# Designing a minibinder against a Brevundimonas DUF6916 protein

The target is a DUF6916 domain-containing protein from an unclassified Brevundimonas.

Target sequence: MSVESPPMLLQAYHFTPFAGRQWLVDTQPKAITIQLDEVENLRGGMPGGRDPFVLIFSTPWDTLLVEGHYLMRPGQDAEAVSIHLIPTQTAPGPRRKYHAVFN

Starting binder sequence: MSQEEFIDAAFVIYEMLREGFPNYMVGMSVIDDTAYFYAKRPGSPRPFRVAVPRSVLERVVREGEERGEEVRERRYREVFERVYRELERALRAS

Predicted complex (target, then binder):
């Protein structure tokens, strides 16, 4: 019986190549497009742990995703990554913003 | 009805569904003129979905503005119960 691989820690550099690009979110009835606007490195972090960072995503204003875990991919054929999206409560703008925090 | 008012109304239904399905994963999305409500068992690959068009929630808000908070609450509950029944039926059949 095969042993499952250990989970990988996602790092900021896994996402920086996709900054400014569109991602797909596996919503129903069909996937929607979300944009990765920015990969923001944070200061601090635990010794021996991951350097903290935030992904900033956005959707068109007429679209809302509630807080939750979403399967997301940087292209139709890419492997999906589970990302915890949290909508922000900032002032209205042209797009709705979401943060994914990696500590 | 503005998009923000539509989303706020959909959020009322979403919170009621979260309370009604405490052992399931409940989600929501609003895309264009439609609110989608989701429920699934933990570990299941795909959620069940019920669509509620903007016009349904717009009527709830309008009636509340014209007839008061008690009517608004009753209309919200009616929408919630319809969505709840559809999701519950799907969850039981799977």
């Amino acid at each position: 019986m095969s042993v499952e691989s250990p989970p990988m820690l996602l790092q900021a550099y896994h996402f920086t190549p996709f900054a400014g690009r569109q991602w797909l979110v596996d919503t129903q009835p069909k996937a929607i497009t979300i944009q990765l606007d920015e990969v923001e490195n944070l200061r601090g972090g635990m010794p021996g742990g991951r350097d903290p960072f935030v992904l900033i995503f956005s959707t068109p204003w007429d679209t809302l995703l509630v807080e939750g875990h979403y399967l997301m991919r940087p292209g139709q054929d890419a492997e999906a990554v589970s990302i915890h999206l949290i909508p922000t409560q900032t002032a209205p703008g042209p797009r709705r913003k979401y943060h994914a925090v990696f500590n | 009805m503005s998009q923000e008012e539509f989303i706020d109304a959909a959020f009322v239904i979403y919170e009621m569904l979260r309370e009604g399905f405490p052992n399931y994963m409940v989600g929501m999305s609003v895309i264009d003129d439609t609110a989608y409500f989701y429920a699934k068992r933990p570990g299941s690959p795909r959620p069940f979905r019920v669509a509620v068009p903007r016009s349904v929630l717009e009527r709830v808000v309008r009636e509340g503005e014209e007839r008061g908070e008690e009517v608004r609450e009753r209309r919200y509950r009616e929408v919630f119960e319809r969505v709840y029944r559809e999701l519950e039926r799907a969850l039981r059949a799977s």

All structures and outcomes described here come from computation, and none has been measured in an experiment.

## 1. I31V

Binder residue I31 lies in the first strand. The starting sequence, our working design for now, cannot be placed reliably on the target, so I31 has no known partner. Would the I31V variant outcompete it?

No, it is predicted to lose. Valine is one carbon smaller, but the placement remains uncertain, so contacts cannot explain the result. I31 stays.

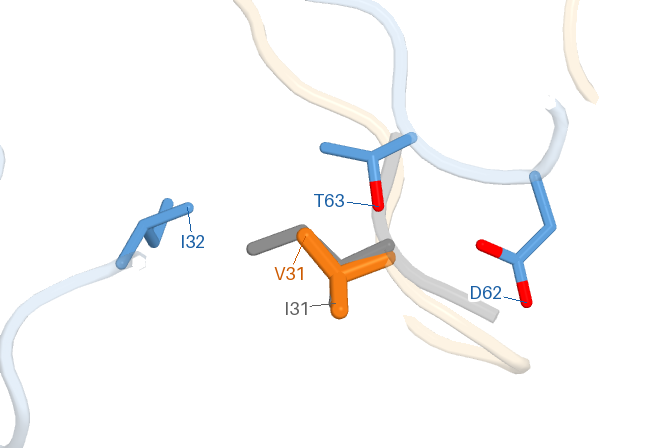
The I31V swap, with the old side chain in gray, the new one in orange, and target residues I32, D62 and T63 in blue. The close-ups each come from a single predicted structure, whose polar contacts are dashed; the text goes by what most predictions agree on, which may be fewer bonds.

## 2. Q3E

Q3, in the binder's first helix, likewise has no contacts we can trust. Does Q3E disrupt association with the target?

Yes, modelled association suffers. The swap turns a neutral amide into a negative charge, but with no dependable picture of the complex, the cause stays open. We keep Q3.

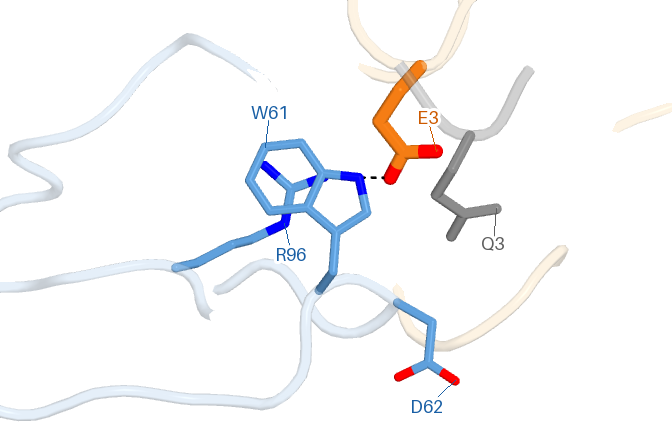
Q3E, shown with target residues W61, D62 and R96.

## 3. S29N

The binder's S29 is a small polar residue in the first strand, its partners also unknown. Should we expect S29N to keep, gain or lose binding?

It is predicted to gain a great deal. The binder now settles into a definite position, where N29 rests against target L65 and hydrogen-bonds to target Y70. Asparagine reaches farther than serine, and its amide may supply the anchor that holds the strand in place. S29N enters the working design.

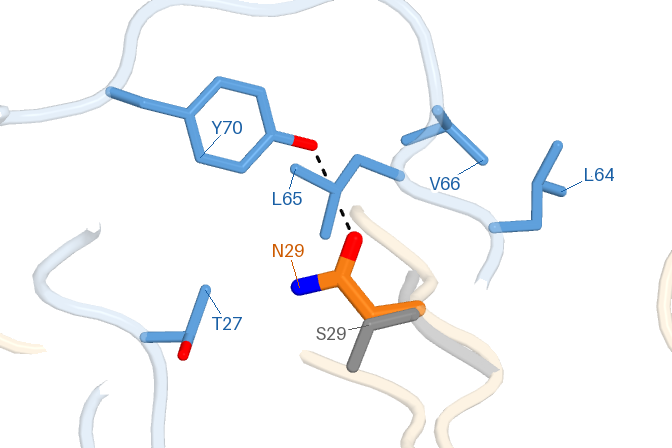
S29N among target residues T27, L64, L65, V66 and Y70.

## 4. R49F

In the binder's third strand, R49 hydrogen-bonds to target Q28 and lies against both Q28 and P29. If R49F went in, would the complex be more or less stable?

Less stable, by prediction. The ring touches only target Q28 and cannot replace the hydrogen bond. Binder Y38 also loses its bond to that residue's backbone, and binder R46 its contact there. The arginine seems to support a small polar network, and it stays.

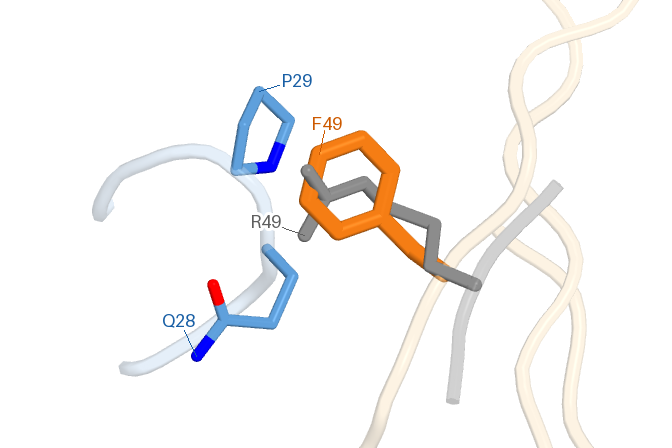
R49F beside target residues Q28 and P29.

## 5. N29I

Binder N29 contacts target L65 and bonds to target Y70. How does the N29I variant bind compared with the working design?

It is expected to bind more weakly. I29 meets target T27 instead of those partners, while binder R46 and P47 come away from target Q28. Isoleucine is similar in size but has no polar group, which suggests that the amide matters more than bulk. N29 is retained.

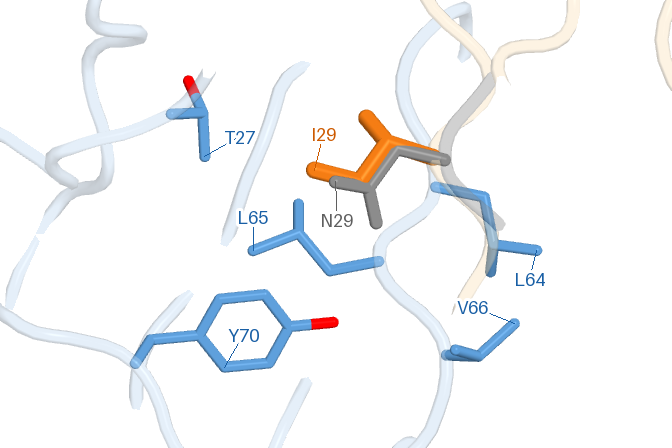
N29I with target residues T27, L64, L65, V66 and Y70.

## 6. M28I

M28, in the binder's first strand, lies against target V66, and their backbones share a hydrogen bond. Is M28I an upgrade or a downgrade for binding?

A large predicted downgrade. I28 only grazes V66, and the backbone bond is gone. Binder F11 loses V66 too, and binder R46 and P47 lose target Q28. Isoleucine branches next to the backbone and probably cannot fit where flexible methionine does, so M28 stays.

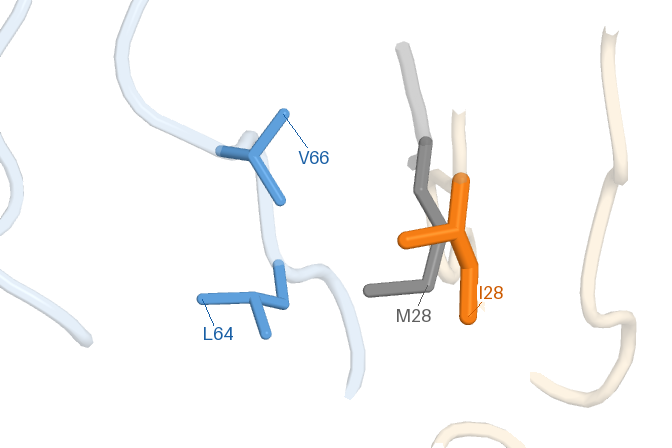
M28I next to target residues L64 and V66.

## 7. Y36P

From the binder's second strand, Y36 leans on target P29. Would the Y36P variant outcompete the working design?

No, it is computed to lose by a wide margin, and the binder no longer has a reliable position. Proline removes both the aromatic ring and the backbone NH used in strand pairing, so the damage may extend to the binder's own sheet. We keep Y36.

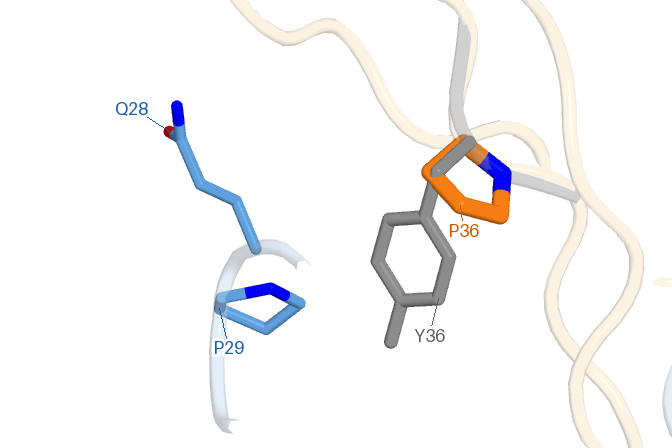
The Y36P variant laid onto the earlier design's pose, with target residues Q28 and P29.

## 8. R49K

Binder R49 bonds to target Q28 and covers Q28 and P29, and lysine shares its positive charge. Does R49K disrupt association?

Yes, predicted association weakens. K49 still touches both target residues but makes no hydrogen bond, and binder P47 slips off Q28. Charge alone appears insufficient: arginine's longer reach and broad hydrogen-bonding tip probably count. R49 remains.

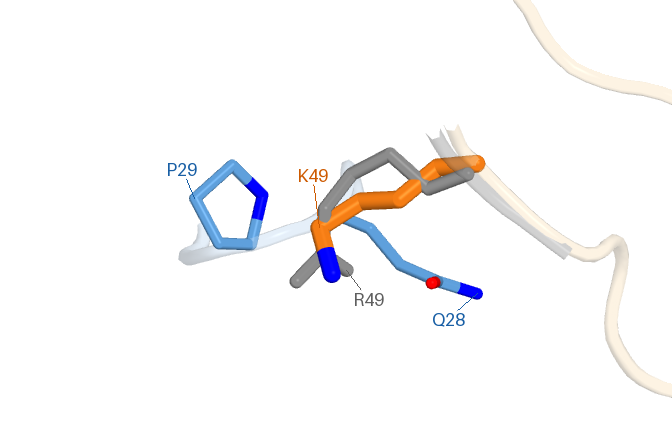
R49K alongside target residues Q28 and P29.

## 9. M28W

Binder M28 engages target V66 through both packing and a backbone bond. With the larger side chain of M28W, is the variant likely to keep, gain or lose binding?

It is predicted to lose heavily, and no trustworthy arrangement of the complex emerges. There are no contacts to inspect, but a rigid indole may crowd the paired backbones. Together with M28I, this suggests a need for a slim, flexible side chain. M28 stays.

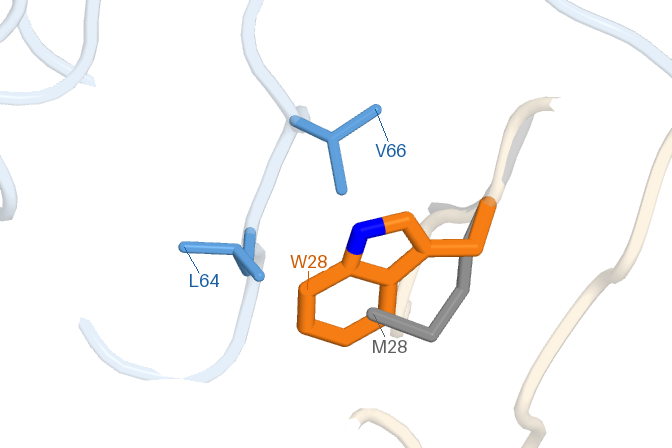
The M28W variant superimposed on the earlier design's pose, with target residues L64 and V66.

## 10. Y38W

Y38, in the binder's second strand, hydrogen-bonds to the backbone of target Q28. Would Y38W make the complex more or less stable?

Much less stable in the model. W38 finds no lasting partner, and binder R46 and P47 separate from Q28. A new contact between binder M28 and target L64 does not compensate. Tryptophan is aromatic too, but presumably cannot put a hydrogen-bonding group where tyrosine holds its hydroxyl. Y38 is kept.

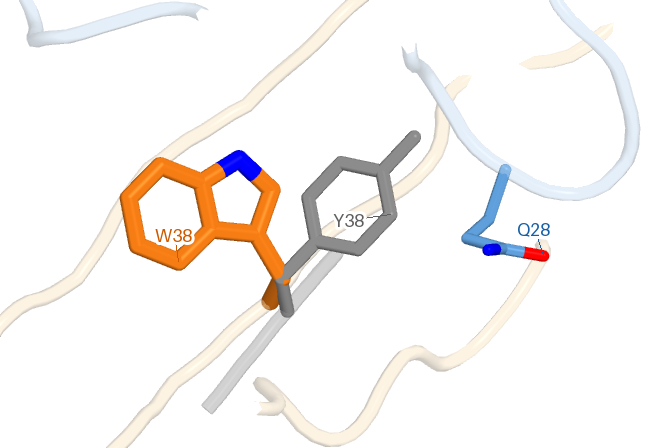
Y38W near target residue Q28.

## 11. I7V

I7 extends from the binder's first helix to target L64. How does I7V bind relative to the working design?

Its computed binding is far weaker. V7 sits against target W61 and D62 instead, the backbone bond from binder M28 to target V66 disappears, and binder R46 and P47 leave target Q28. Removing one carbon seems to shift the whole binder, implying that the fit against L64 helps position it. I7 stays.

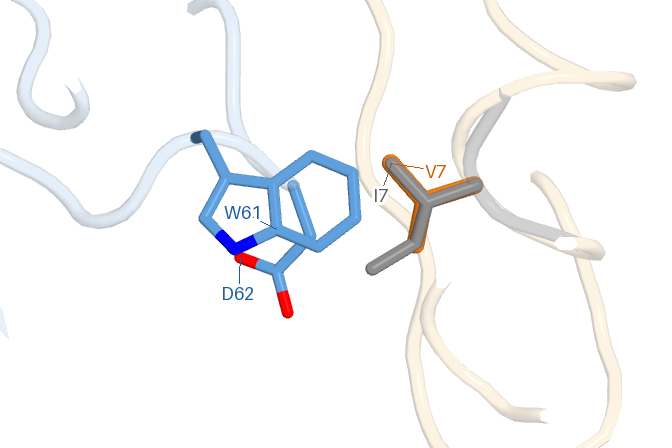
I7V, with the old binder laid onto the new pose and target residues W61 and D62 drawn.

## 12. F11Y

A turn along the same helix, binder F11 covers target L64 and V66. For binding, is F11Y an upgrade or a downgrade?

A predicted upgrade. Y11 keeps both contacts, and binder M28 now reaches L64 as well, although binder R46 loses target Q28. The added hydroxyl shows no bond to the target, so the benefit may come from snugger packing around this hydrophobic patch. F11Y joins S29N in the working design.

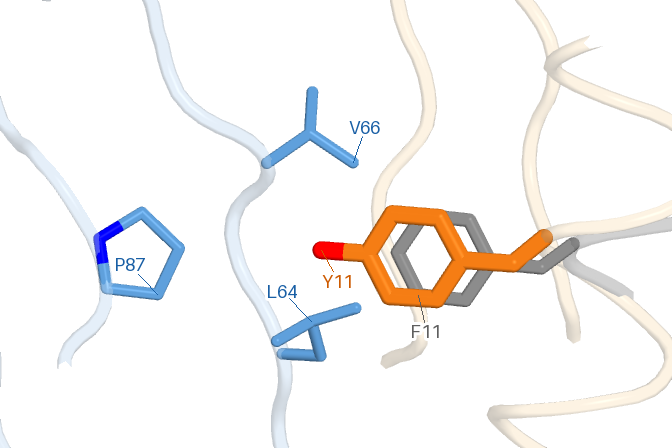
F11Y with target residues L64, V66 and P87.

## 13. E4D

E4, early in the binder's first helix, rests on target W61 and forms a salt bridge with target R96. Would E4D outcompete the working design?

Plausibly not; the two are predicted to be evenly matched. D4 preserves both interactions and adds a hydrogen bond to W61, with no clear benefit. Either length of acidic side chain apparently serves here. The working design keeps E4.

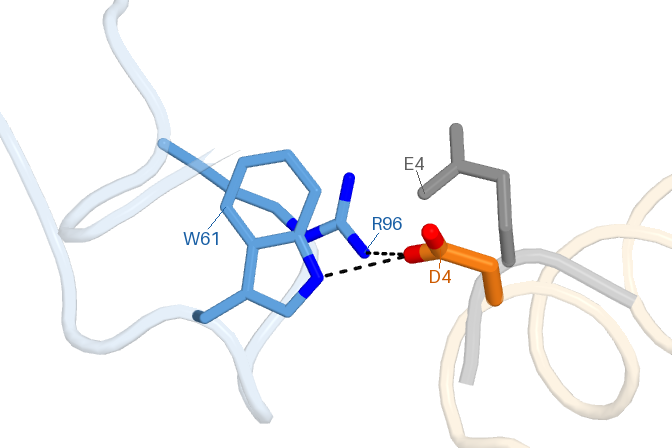
E4D beside target residues W61 and R96.

## 14. R49E

Binder R49 brings a positive charge to target Q28 and P29 and bonds to Q28. Does reversing that charge with R49E disrupt association?

Yes, severely, according to the prediction. E49 touches target Q28 and bonds to its backbone, but loses P29, while binder Y38 gives up its own bond to that backbone. Binder M28 also leaves target L64, though binder D32 gains a backbone bond with target D62. Glutamate may displace Y38 and unsettle the wider fit. R49 stays.

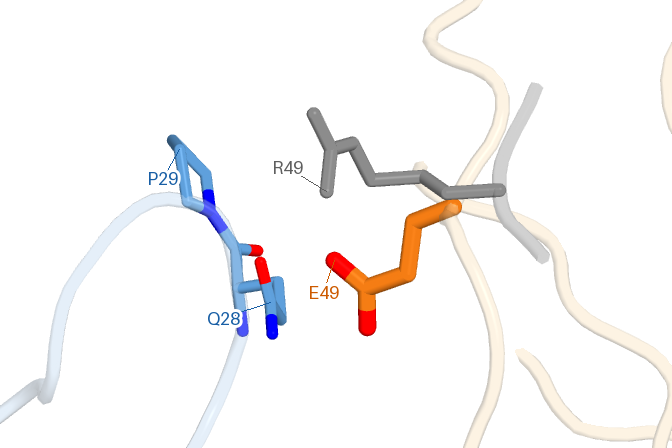
R49E with target residues Q28 and P29.

## 15. R49L

Binder R49 offers target Q28 and P29 both a hydrocarbon stem and a polar tip, whereas leucine is all hydrocarbon. Do we expect R49L to keep, gain or lose binding?

It is expected to lose binding. L49 contacts only P29, binder Y38 loses its bond to Q28, and binder M28 parts from target L64. None of the replacements so far reproduces arginine's mix of hydrogen bonding and contact with both Q28 and P29, which likely explains their losses. We keep R49.

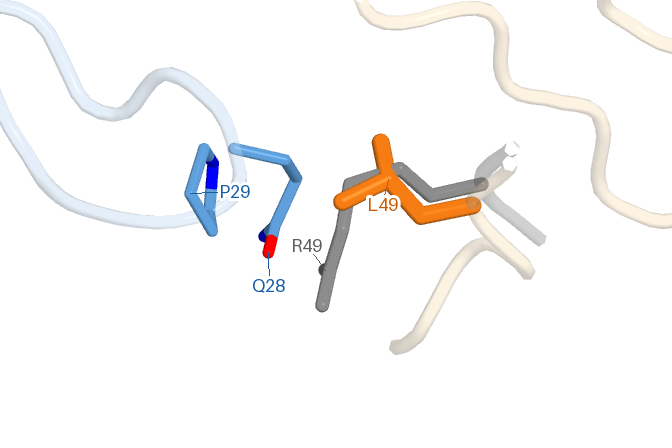
R49L next to target residues Q28 and P29.

## 16. D32S

D32 sits in a binder loop close to target D62, another negative charge. If D32S went in, would the complex be more or less stable?

Less stable, as modelled. Serine removes the like-charge pairing and makes a backbone hydrogen bond with D62, yet binder M28 loses target L64 and binder R49 loses its bond to target Q28. These distant losses may outweigh the local relief. D32 remains.

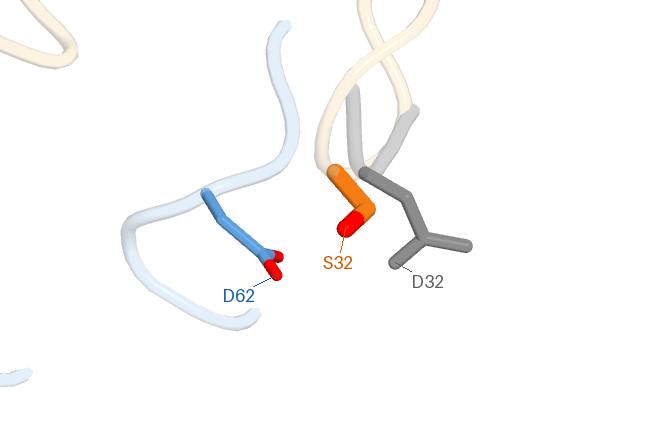
D32S near target residue D62.

## 17. G27A

G27, in the binder's first strand, makes only glancing contact with target V66. How does G27A bind compared with the working design?

It is predicted to bind about equally well. A27 also just brushes V66, and no other contacts change. There seems to be room for a methyl group but little for it to do, so the swap is not carried forward.

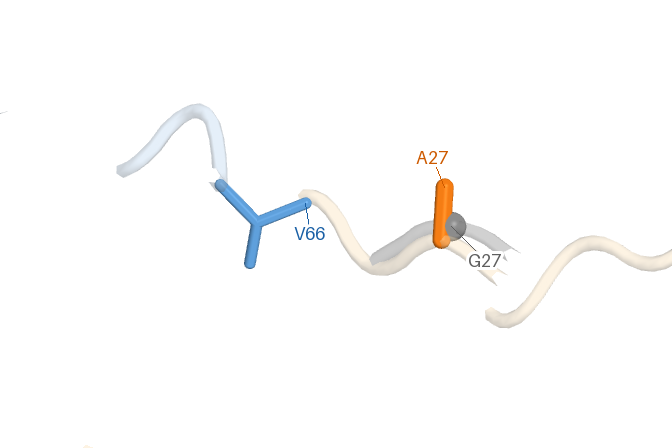
G27A beside target residue V66.

## 18. Y11R

The ring of binder Y11 lies across target L64 and V66. Is Y11R an upgrade or a downgrade?

A steep downgrade in predicted binding. R11 scarcely reaches L64 and loses V66, and binder M28 also drops its L64 contact. A flexible, charged side chain is probably a poor cover for this nonpolar patch, which both phenylalanine and tyrosine can span. Y11 stays.

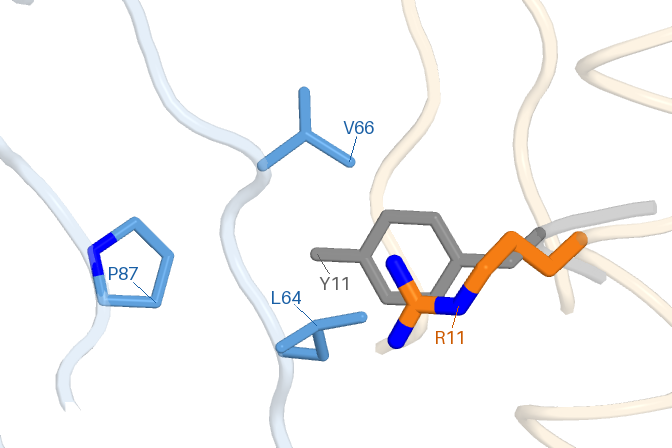
Y11R with target residues L64, V66 and P87.

## 19. G27S

Binder G27 has no side chain and only skims target V66. Would the G27S variant outcompete the working design?

Yes, it is predicted to. S27 lightly touches target V66 and Y70, binder V30 gains packing against target L64, and binder D32 is no longer close to the like charge of target D62. Since alanine made no real difference, the hydroxyl may subtly reseat the strand, though its own faint contacts do not explain the gain. G27S is carried forward.

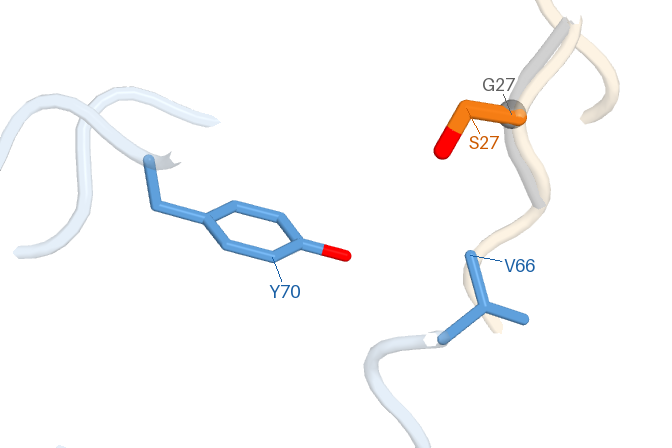
G27S alongside target residues V66 and Y70.

## The final design and what the target wants

The best design combines G27S, S29N and F11Y, and is predicted to bind far better than the start.

Final binder sequence: MSQEEFIDAAYVIYEMLREGFPNYMVSMNVIDDTAYFYAKRPGSPRPFRVAVPRSVLERVVREGEERGEEVRERRYREVFERVYRELERALRAS

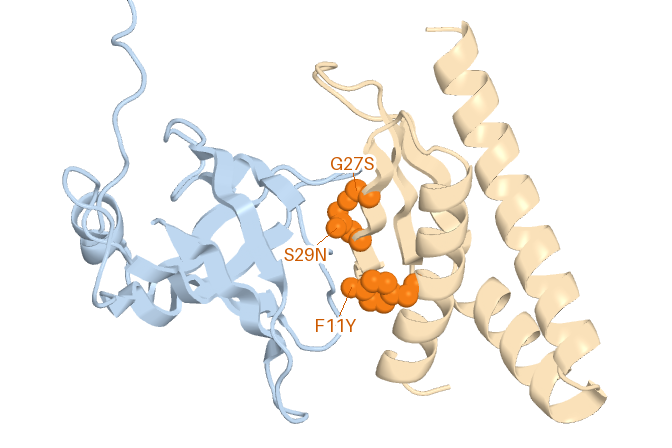
The whole final complex, with the target in pale blue, the binder in pale orange, and the side chains changed by F11Y, G27S and S29N as orange spheres.

The predictions favor a binder that pairs a strand with the target's L64 to V66 loop segment, here through the backbones of binder M28 and V30. Along that strand they prefer serine at 27, flexible methionine at 28, and asparagine at 29 to bond with target Y70. The binder's first helix covers the same hydrophobic patch with isoleucine at 7 and an aromatic ring at 11, preferably tyrosine. Binder Y14 also contacts target V66, though it is untested.

Polar contacts flank this core. Either acidic residue at binder position 4 pairs with target R96, and binder Q3 bonds to the backbone of target D62. Target Q28 and P29 are best served by binder tyrosines at 36 and 38 and arginine at 49, while binder I31 rests against target I32.

In the binder, the predictions argue against branched or bulky residues at 28, a hydrophobic residue at 29, a shorter side chain at 7, arginine at 11, proline at 36, tryptophan at 38, and replacing R49, especially with an acid. They also favor judging each swap across the whole interface, since a local fix such as D32S can cost contacts elsewhere.